# Nanobody mutations at a lysozyme interface

The target was lysozyme from Azonexaceae: MMIDSGGAAFLAAAIIRKHEGLRLAPYFCPAGKLTVGYGHVILPHEVDLRAGVTAEEAEALMLRDLAWALYAARDVGRVLAGGQAAALASLVFNIGPEAWRGSTIRRMVMAGDMAGAAAQFSRWNKAGGKVLPGLVARRADERHYFEGDLWIG

The starting nanobody, numbered sequentially along its chain, was: QVQLVESGGGLVQAGGSLTLSCVASGRTISNYDMGWFRQAPGKEREFVAAIFAGGGETNYADSVKGRFTISRDDAKNTVYLQMNSLKPEETAVYYCAAERPTPYKGSGRPYEYWGQGTQVTVSS

Backbone model:
Amino acid sequence: MMIDSGGAAFLAAAIIRKHEGLRLAPYFCPAGKLTVGYGHVILPHEVDLRAGVTAEEAEALMLRDLAWALYAARDVGRVLAGGQAAALASLVFNIGPEAWRGSTIRRMVMAGDMAGAAAQFSRWNKAGGKVLPGLVARRADERHYFEGDLWIG
Amino acid sequence: QVQLVESGGGLVQAGGSLTLSCVASGRTISNYDMGWFRQAPGKEREFVAAIFAGGGETNYADSVKGRFTISRDDAKNTVYLQMNSLKPEETAVYYCAAERPTPYKGSGRPYEYWGQGTQVTVSS
């Protein structure tokens, strides 16, 4: 059974909360970007966020960023199962829509090669030029959800 | 699109100073995060310094903290790297890079735009 659109957003948010963690005070991420909340990179006009965020503000930022990530993940010319959409949305949330649009994984999804696409998750396991165990674990988790129609048990 | 042209490279004695400039054209850089990277022969390109759009926050590689200063002049569409107390191991091609700010961390993706580089050679 396919997860509907609302279920995909709910599942994607859960994956993101698990793997991004929550930081109320700003910090520099491994890629050197000033970050707050659930992995939100502070934009130039968001000067108030440099003082930190509440948990409620972090959630709102995450959901806003996720909405655009999910939209980009679905821009593949075919209907995705809910687990597929959630997994890809979590990936896009991490790597950004621009990297996604140029990716082999997106091209494989557009072509209907879901097995090939699943194998591509593990390619996105670096930050700052180094393989990070946290990204390795996240990509494996996302791949599991992407393939989940075979495993819903 | 954004074109980036570095200048100010050259030969300098160890302990000396050098200022690199990066002039952008095609678009204003006021809303871009700007960075300097370097690549020594036979080595991978490495991060040197970044200056973010908006508030002008900066970030430096540990190896250059206290010796290098990145700055920007948005009116001139230019980014600078002041390099003091230069060491021979800092011999490299230095690259200017730019990317638009995004709320996503972009793990592992390169900057959007790159200059062609300027050679810095530090003699002992």
């Amino acid at each position: 059974m396919m997860i509907d659109s609302g279920g995909a957003a709910f599942l994607a948010a859960a994956i993101i909360r698990k793997h991004e963690g929550l930081r109320l005070a700003p910090y520099f991420c491994p890629a050197g970007k000033l970050t707050v909340g659930y992995g939100h990179v502070i934009l130039p006009h968001e000067v108030d966020l440099r003082a930190g965020v509440t948990a409620e503000e972090a959630e709102a930022l995450m959901l806003r960023d996720l909405a655009w990530a999910l939209y980009a993940a679905r821009d593949v010319g075919r209907v995705l199962a809910g687990g597929q959409a959630a997994a890809l949305a979590s990936l896009v949330f991490n790597i950004g829509p621009e990297a996604w649009r140029g990716s082999t994984i997106r091209r494989m999804v557009m072509a209907g090669d879901m097995a090939g696409a699943a194998a591509q998750f593990s390619r996105w396991n670096k930050a700052g030029g180094k393989v990070l165990p946290g990204l390795v674990a996240r990509r494996a988790d996302e791949r599991h959800y992407f393939e989940g129609d075979l495993w819903i048990g | 699109q954004v074109q980036l042209v570095e200048s100010g490279g050259g030969l300098v004695q160890a302990g000396g100073s050098l200022t690199l400039s990066c002039v952008a054209s095609g678009r204003t850089i006021s809303n871009y995060d700007m960075g300097w990277f370097r690549q020594a022969p036979g080595k991978e390109r490495e991060f040197v310094a970044a200056i973010f759009a908006g508030g002008g926050e900066t970030n430096y590689a540990d190896s250059v903290k206290g010796r290098f200063t990145i700055s920007r002049d948005d009116a001139k569409n230019t980014v600078y790297l002041q390099m003091n107390s230069l060491k021979p191991e800092e011999t490299a091609v230095y690259y200017c890079a730019a990317e638009r700010p995004t709320p996503y961390k972009g793990s592992g993706r390169p900057y959007e735009y790159w200059g062609q580089g300027t050679q810095v050679t530090v003699s002992s």

Every structure and binding effect described here was a computational prediction, not a measurement.

## The CDR3 and CDR2 loops

Round 1 gave the binder glycine in place of Pro103 and alanine in place of Ser107. Pro103 had rested against target Leu43 and Asp65 and formed a backbone hydrogen bond with Val41, while Ser107 had hydrogen-bonded to target Asn94 and touched Leu135. For this binder, the pair was predicted to hinder binding. No reliable bound structure emerged, so contacts could not explain the loss.

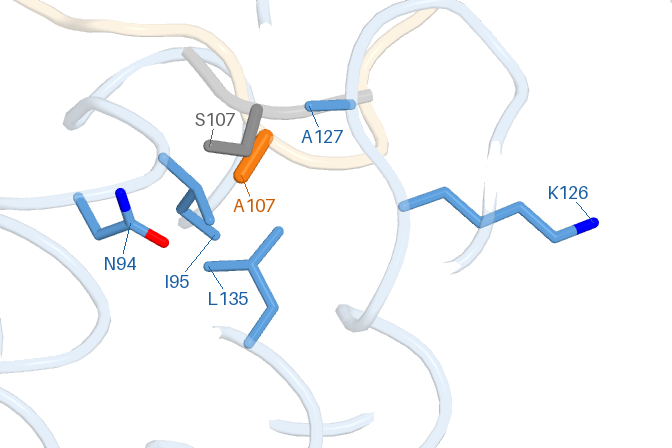
Alanine in place of Ser107 near target Asn94 and Leu135, with the old side chain gray, the new one orange and target residues blue. In every panel, a dashed line is a polar contact in that particular model; only those that persist from model to model count as bonds in the text.

Round 2 put serine in place of Gly54, which had grazed target Pro44 and Arg50, and leucine in place of Tyr104. The tyrosine had lain against target Asp65, Phe93, Gly96 and Pro97, hydrogen-bonding to the Asp65 backbone. Were the binder to take on both, the expected result would be a large loss of binding. Its placement became uncertain. Losing the aromatic ring was a plausible cause, though neither mutation was tested alone.

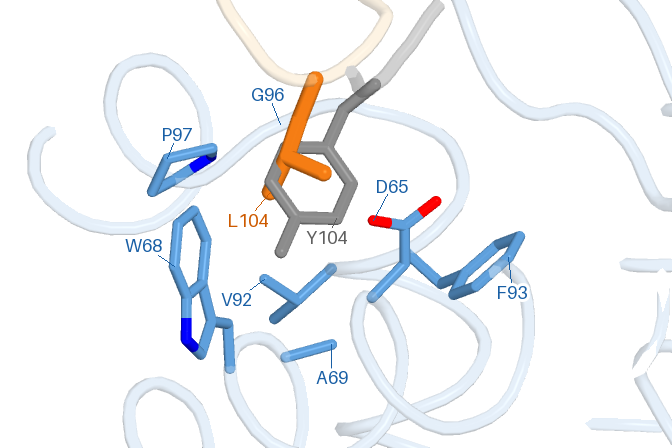
Leucine in place of Tyr104, near target Asp65, Phe93 and Pro97.

Round 3 tried phenylalanine in place of Tyr104, removing the hydroxyl that had bonded to target Asp65. Computationally, this binder bound comparably to the best design so far, which was retained. The ring kept its neighbors and, along with binder Pro103, also reached target Trp68. The hydrogen bond appeared dispensable.

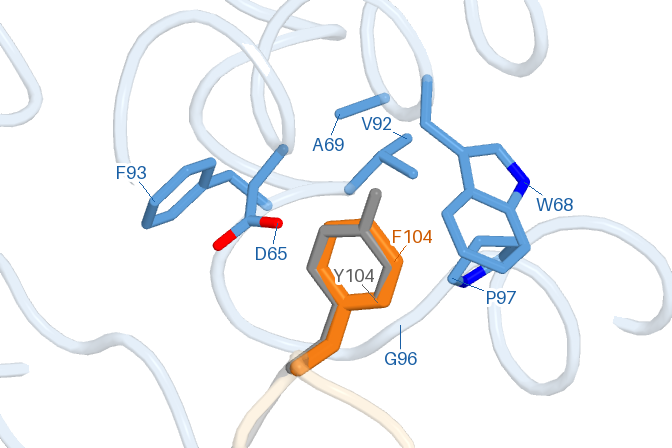
Phenylalanine in place of Tyr104, near target Asp65, Trp68 and Phe93.

Round 4 put leucine in place of Phe52, a CDR2 residue that had leaned on target Phe28, Gly32 and Lys33. In predicted binding, the variant was improved, and it became the best design so far. Leu52 met target Phe28 and Leu34, and binder Glu57 gained a salt bridge with target Arg50. A smaller hydrophobic side chain may have let CDR2 settle more comfortably against the target's strands.

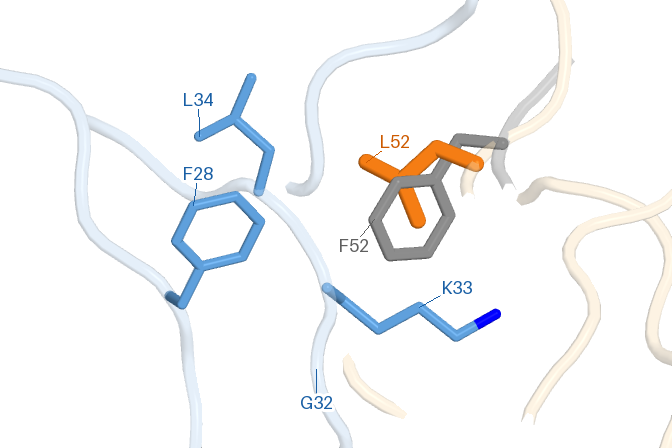
Leucine in place of Phe52, near target Phe28, Lys33 and Leu34.

Round 5 combined tyrosine in place of Glu57, the partner of target Arg50, with glycine in place of Ser107, which had contacted target Asn94 and Leu135. Relative to the best design so far, modelled binding deteriorated. Tyr57 still touched the arginine, Gly107 kept only a backbone bond to target Asn94, and Leu52 left target Leu34. The missing salt bridge was a likely cost, but the two effects could not be separated.

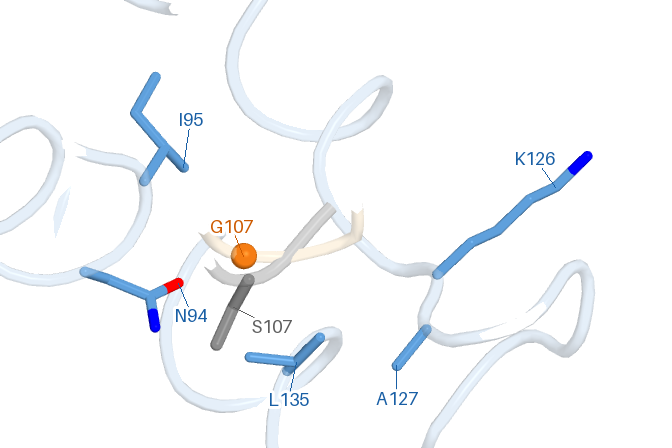
Glycine in place of Ser107, near target Asn94 and Leu135.

## The CDR3 tip

Round 6 repeated phenylalanine in place of Tyr104, now with Leu52 present. The tyrosine had still been bonded to target Asp65, beside Phe93, Gly96 and Pro97. For this binder, the mutation was predicted to be roughly neutral, and it was not kept. The ring again reached target Trp68, perhaps offsetting the lost hydrogen bond.

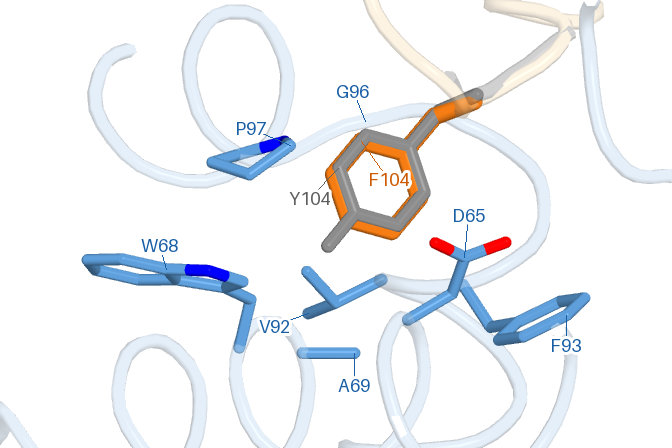
Phenylalanine in place of Tyr104, near target Trp68, Gly96 and Pro97.

Round 7 paired phenylalanine in place of Tyr104, at that same site, with serine in place of Lys105. The lysine had formed a salt bridge with target Glu20 and touched Cys29, Gly39 and Val41. With both mutations, the expected result was an improvement in binding, and both were carried forward. Phe104 sat as in round 6, Ser105 only brushed the target, and binder Asp33 gained packing against target Lys33. Since phenylalanine alone had been neutral, serine probably made the difference. Burying a long, charged lysine may have cost more than its salt bridge returned.

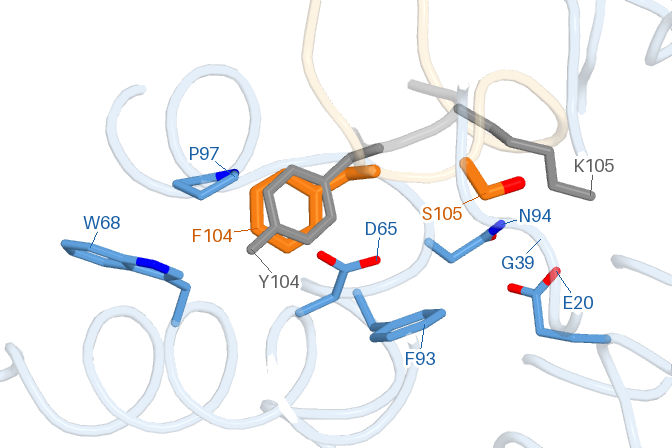
Phenylalanine in place of Tyr104 and serine in place of Lys105, near target Glu20, Trp68 and Asn94.

## Binder positions 52, 54 and 107

Round 8 introduced isoleucine in place of Gly54, which had skimmed target Pro44, and glycine in place of Ser107, which had hydrogen-bonded to target Asn94. Computationally, this binder bound far more favorably than the best design so far, and replaced it. Ile54 nestled against target Ile42, Pro44 and Arg50, and Gly107 bonded backbone to backbone with target Asn94. Binder Glu44 and Pro110 also reached target Gly129 and Ala31, respectively. Covering a largely nonpolar patch and freeing the CDR3 backbone could each have contributed.

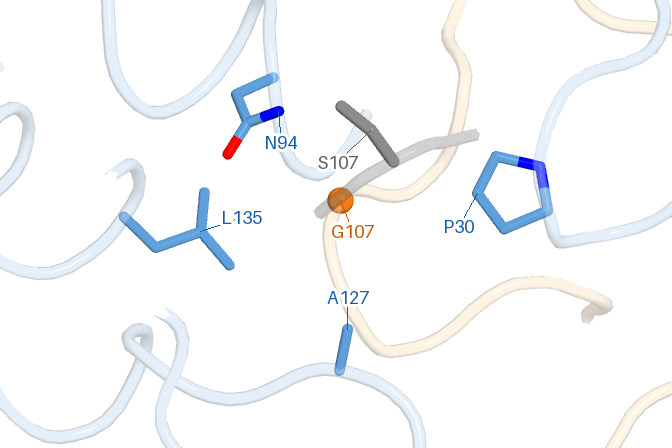
Glycine in place of Ser107, near target Pro30, Asn94 and Ala127.

Round 9 put glutamine in place of Leu52, which by then lay against target Lys33 and Leu34. In predicted binding, the variant was severely impaired. Gln52 hydrogen-bonded to target Arg50 instead, while binder Asp33, Ala50 and Ile54 lost packing against target Lys33, Gly32 and Arg50, respectively. A polar amide apparently could not replace leucine's nonpolar fit.

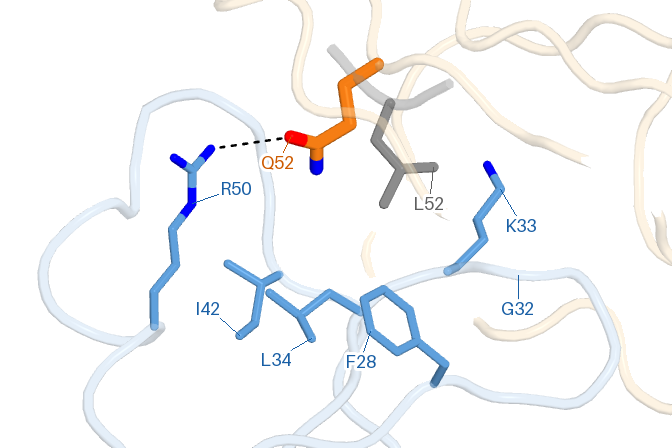
Glutamine in place of Leu52, near target Lys33, Leu34 and Arg50.

Round 10 again used glutamine in place of Leu52, the neighbor of target Lys33 and Leu34, adding asparagine in place of Gly107, the backbone partner of target Asn94. For this binder, the pair was predicted to hinder binding greatly. Gln52 made only glancing contact, and Asn107 touched target Leu135 without the backbone bond. Glutamine alone had already been very costly, so asparagine's effect remained unclear.

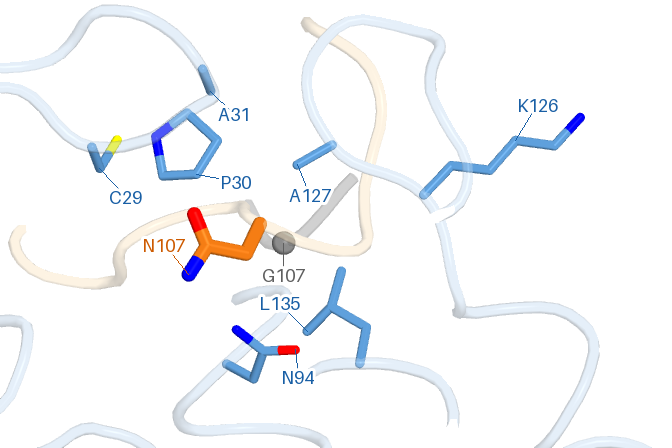
Asparagine in place of Gly107, near target Pro30, Asn94 and Leu135.

## Around target Lys33

Round 11 tried phenylalanine in place of Tyr111, which had rested on target Ala31 and Lys33 and hydrogen-bonded to the Ala31 backbone. Were the binder to adopt it, the expected result would be a large loss of binding. Phe111 retained only the lysine contact, and binder Glu44 and Leu52 lost touch with target Gly128 and Leu34, respectively. Unlike the hydroxyl at position 104, this one seemed to hold the surrounding interface in position.

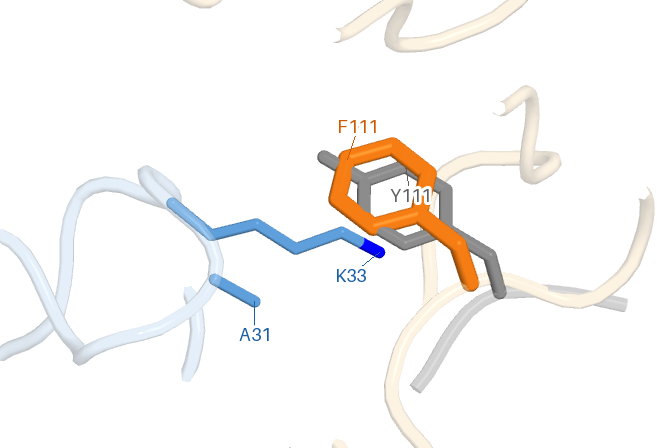
Phenylalanine in place of Tyr111, near target Ala31 and Lys33.

Round 12 put glutamate in place of Asp33, a CDR1 residue that had packed against target Lys33 in a salt bridge. Computationally, this binder bound far less favorably than the best design so far. Glu33 scarcely met the lysine, and binder Leu52, Ile54 and Pro103 each lost packing, although the Ile54 backbone gained a bond to target Arg50. With charge unchanged, the extra methylene probably spoiled the geometry.

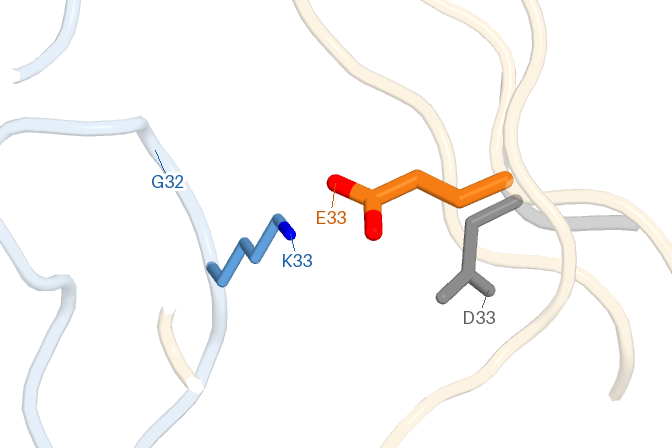
Glutamate in place of Asp33, near target Gly32 and Lys33.

## The flanks of the CDR3 tip

Round 13 brought tyrosine in place of Thr102 and arginine in place of Pro103. The threonine had grazed target Val41 and Leu43, while the proline had bonded to the target's Val41 backbone and touched Leu43, Asp65 and Trp68. In predicted binding, the variant was severely impaired. No dependable complex was obtained, so crowding by bulkier side chains and loss of proline's rigidity remained guesses.

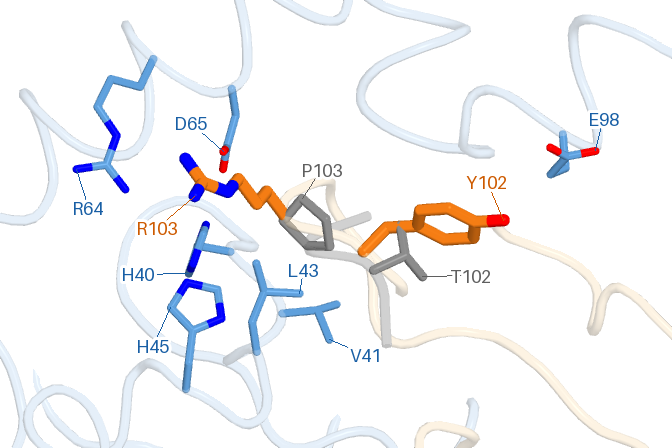
Tyrosine in place of Thr102 and arginine in place of Pro103, near target Val41, Leu43 and Asp65.

Round 14 put serine in place of Gly107, which had bonded to the target's Asn94 backbone, and glutamine in place of Glu112, which had sat near the like charge of target Glu98. Relative to the best design so far, modelled binding deteriorated sharply. Gln112 hydrogen-bonded to target Glu98, but binder residues 105 to 107 all lost their bonds to target Asn94. That loss probably outweighed any relief from repulsion, although neither mutation was isolated.

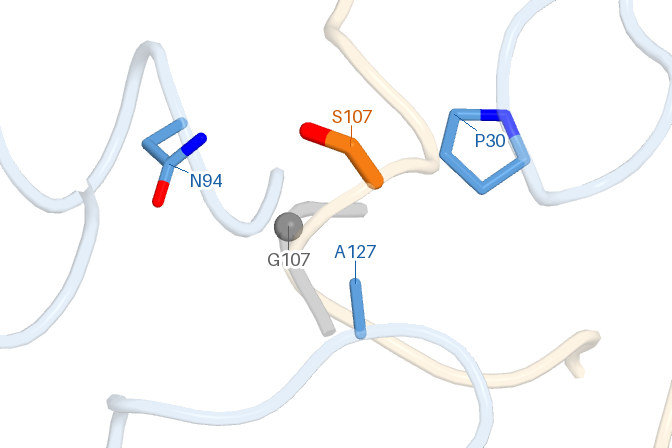
Serine in place of Gly107, near target Pro30, Asn94 and Ala127.

## CDR2 beside target Arg50

Round 15 tried serine in place of Ile54, which had covered target Ile42, Pro44 and Arg50. For this binder, the mutation was predicted to hinder binding. Ser54 kept the proline contact and hydrogen-bonded to the arginine, but no longer reached target Ile42. Nonpolar bulk seemed worth more here than added hydrogen bonds.

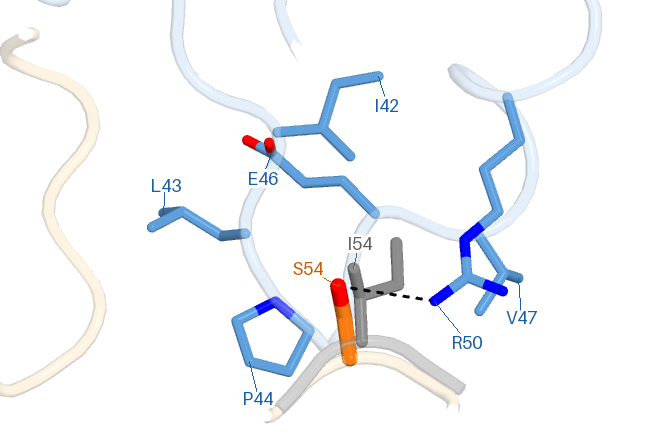
Serine in place of Ile54, near target Ile42, Pro44 and Arg50.

Round 16 combined arginine in place of Leu52 with glycine in place of Ile54. Together, the old side chains had spanned target Lys33, Leu34, Ile42, Pro44 and Arg50. Were the binder to take on both, the expected result would be a large loss of binding. Arg52 bonded to the backbone of target Ile42 and Leu43 but lay near the positive Arg50, and Gly54 made no lasting contact. Both repulsion and lost packing may have mattered.

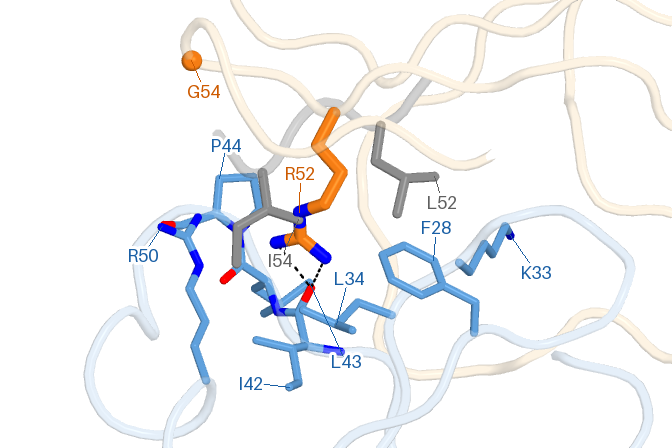
Arginine in place of Leu52 and glycine in place of Ile54, near target Leu34, Ile42 and Arg50.

## The whole interface

The best design overall came from round 8 and carried Leu52, Ile54, Phe104, Ser105 and Gly107. It was predicted to bind far better than the start, with a confidently modelled interface.

Its sequence was: QVQLVESGGGLVQAGGSLTLSCVASGRTISNYDMGWFRQAPGKEREFVAAILAIGGETNYADSVKGRFTISRDDAKNTVYLQMNSLKPEETAVYYCAAERPTPFSGGGRPYEYWGQGTQVTVSS

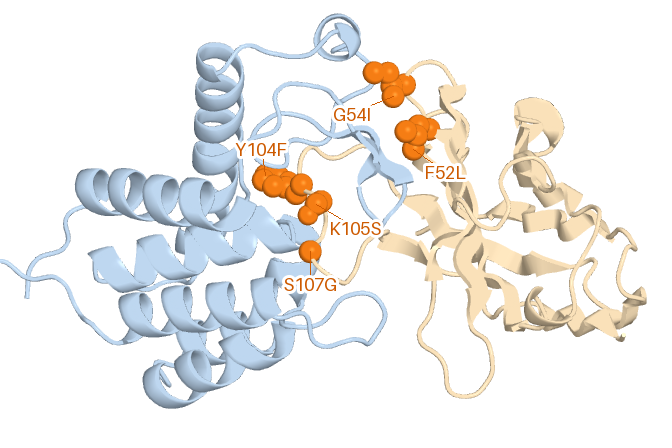
The final complex, with the target pale blue, the binder pale orange and side chains that differ from the start as orange spheres.

The predictions favored aliphatic side chains in CDR2: leucine at 52 against target Lys33 and Leu34, and isoleucine at 54 against target Ile42, Pro44 and Arg50. Nearby, they favored a short acid at binder position 33 for target Lys33, and tyrosine at 111 for the target's Ala31 backbone. Binder Glu57 and Glu99 supplied further salt bridges to target Arg50 and Lys33, respectively.

At the CDR3 tip, the favored arrangement was proline at 103, an aromatic ring at 104 beside target Phe93 and Pro97, and small residues at 105 to 107 bonding to the target's Asn94 backbone, though much of that evidence came from paired mutations. The clearest things to avoid were glutamine at 52, serine at 54, and two seemingly conservative changes: lengthening Asp33 and removing the hydroxyl of Tyr111.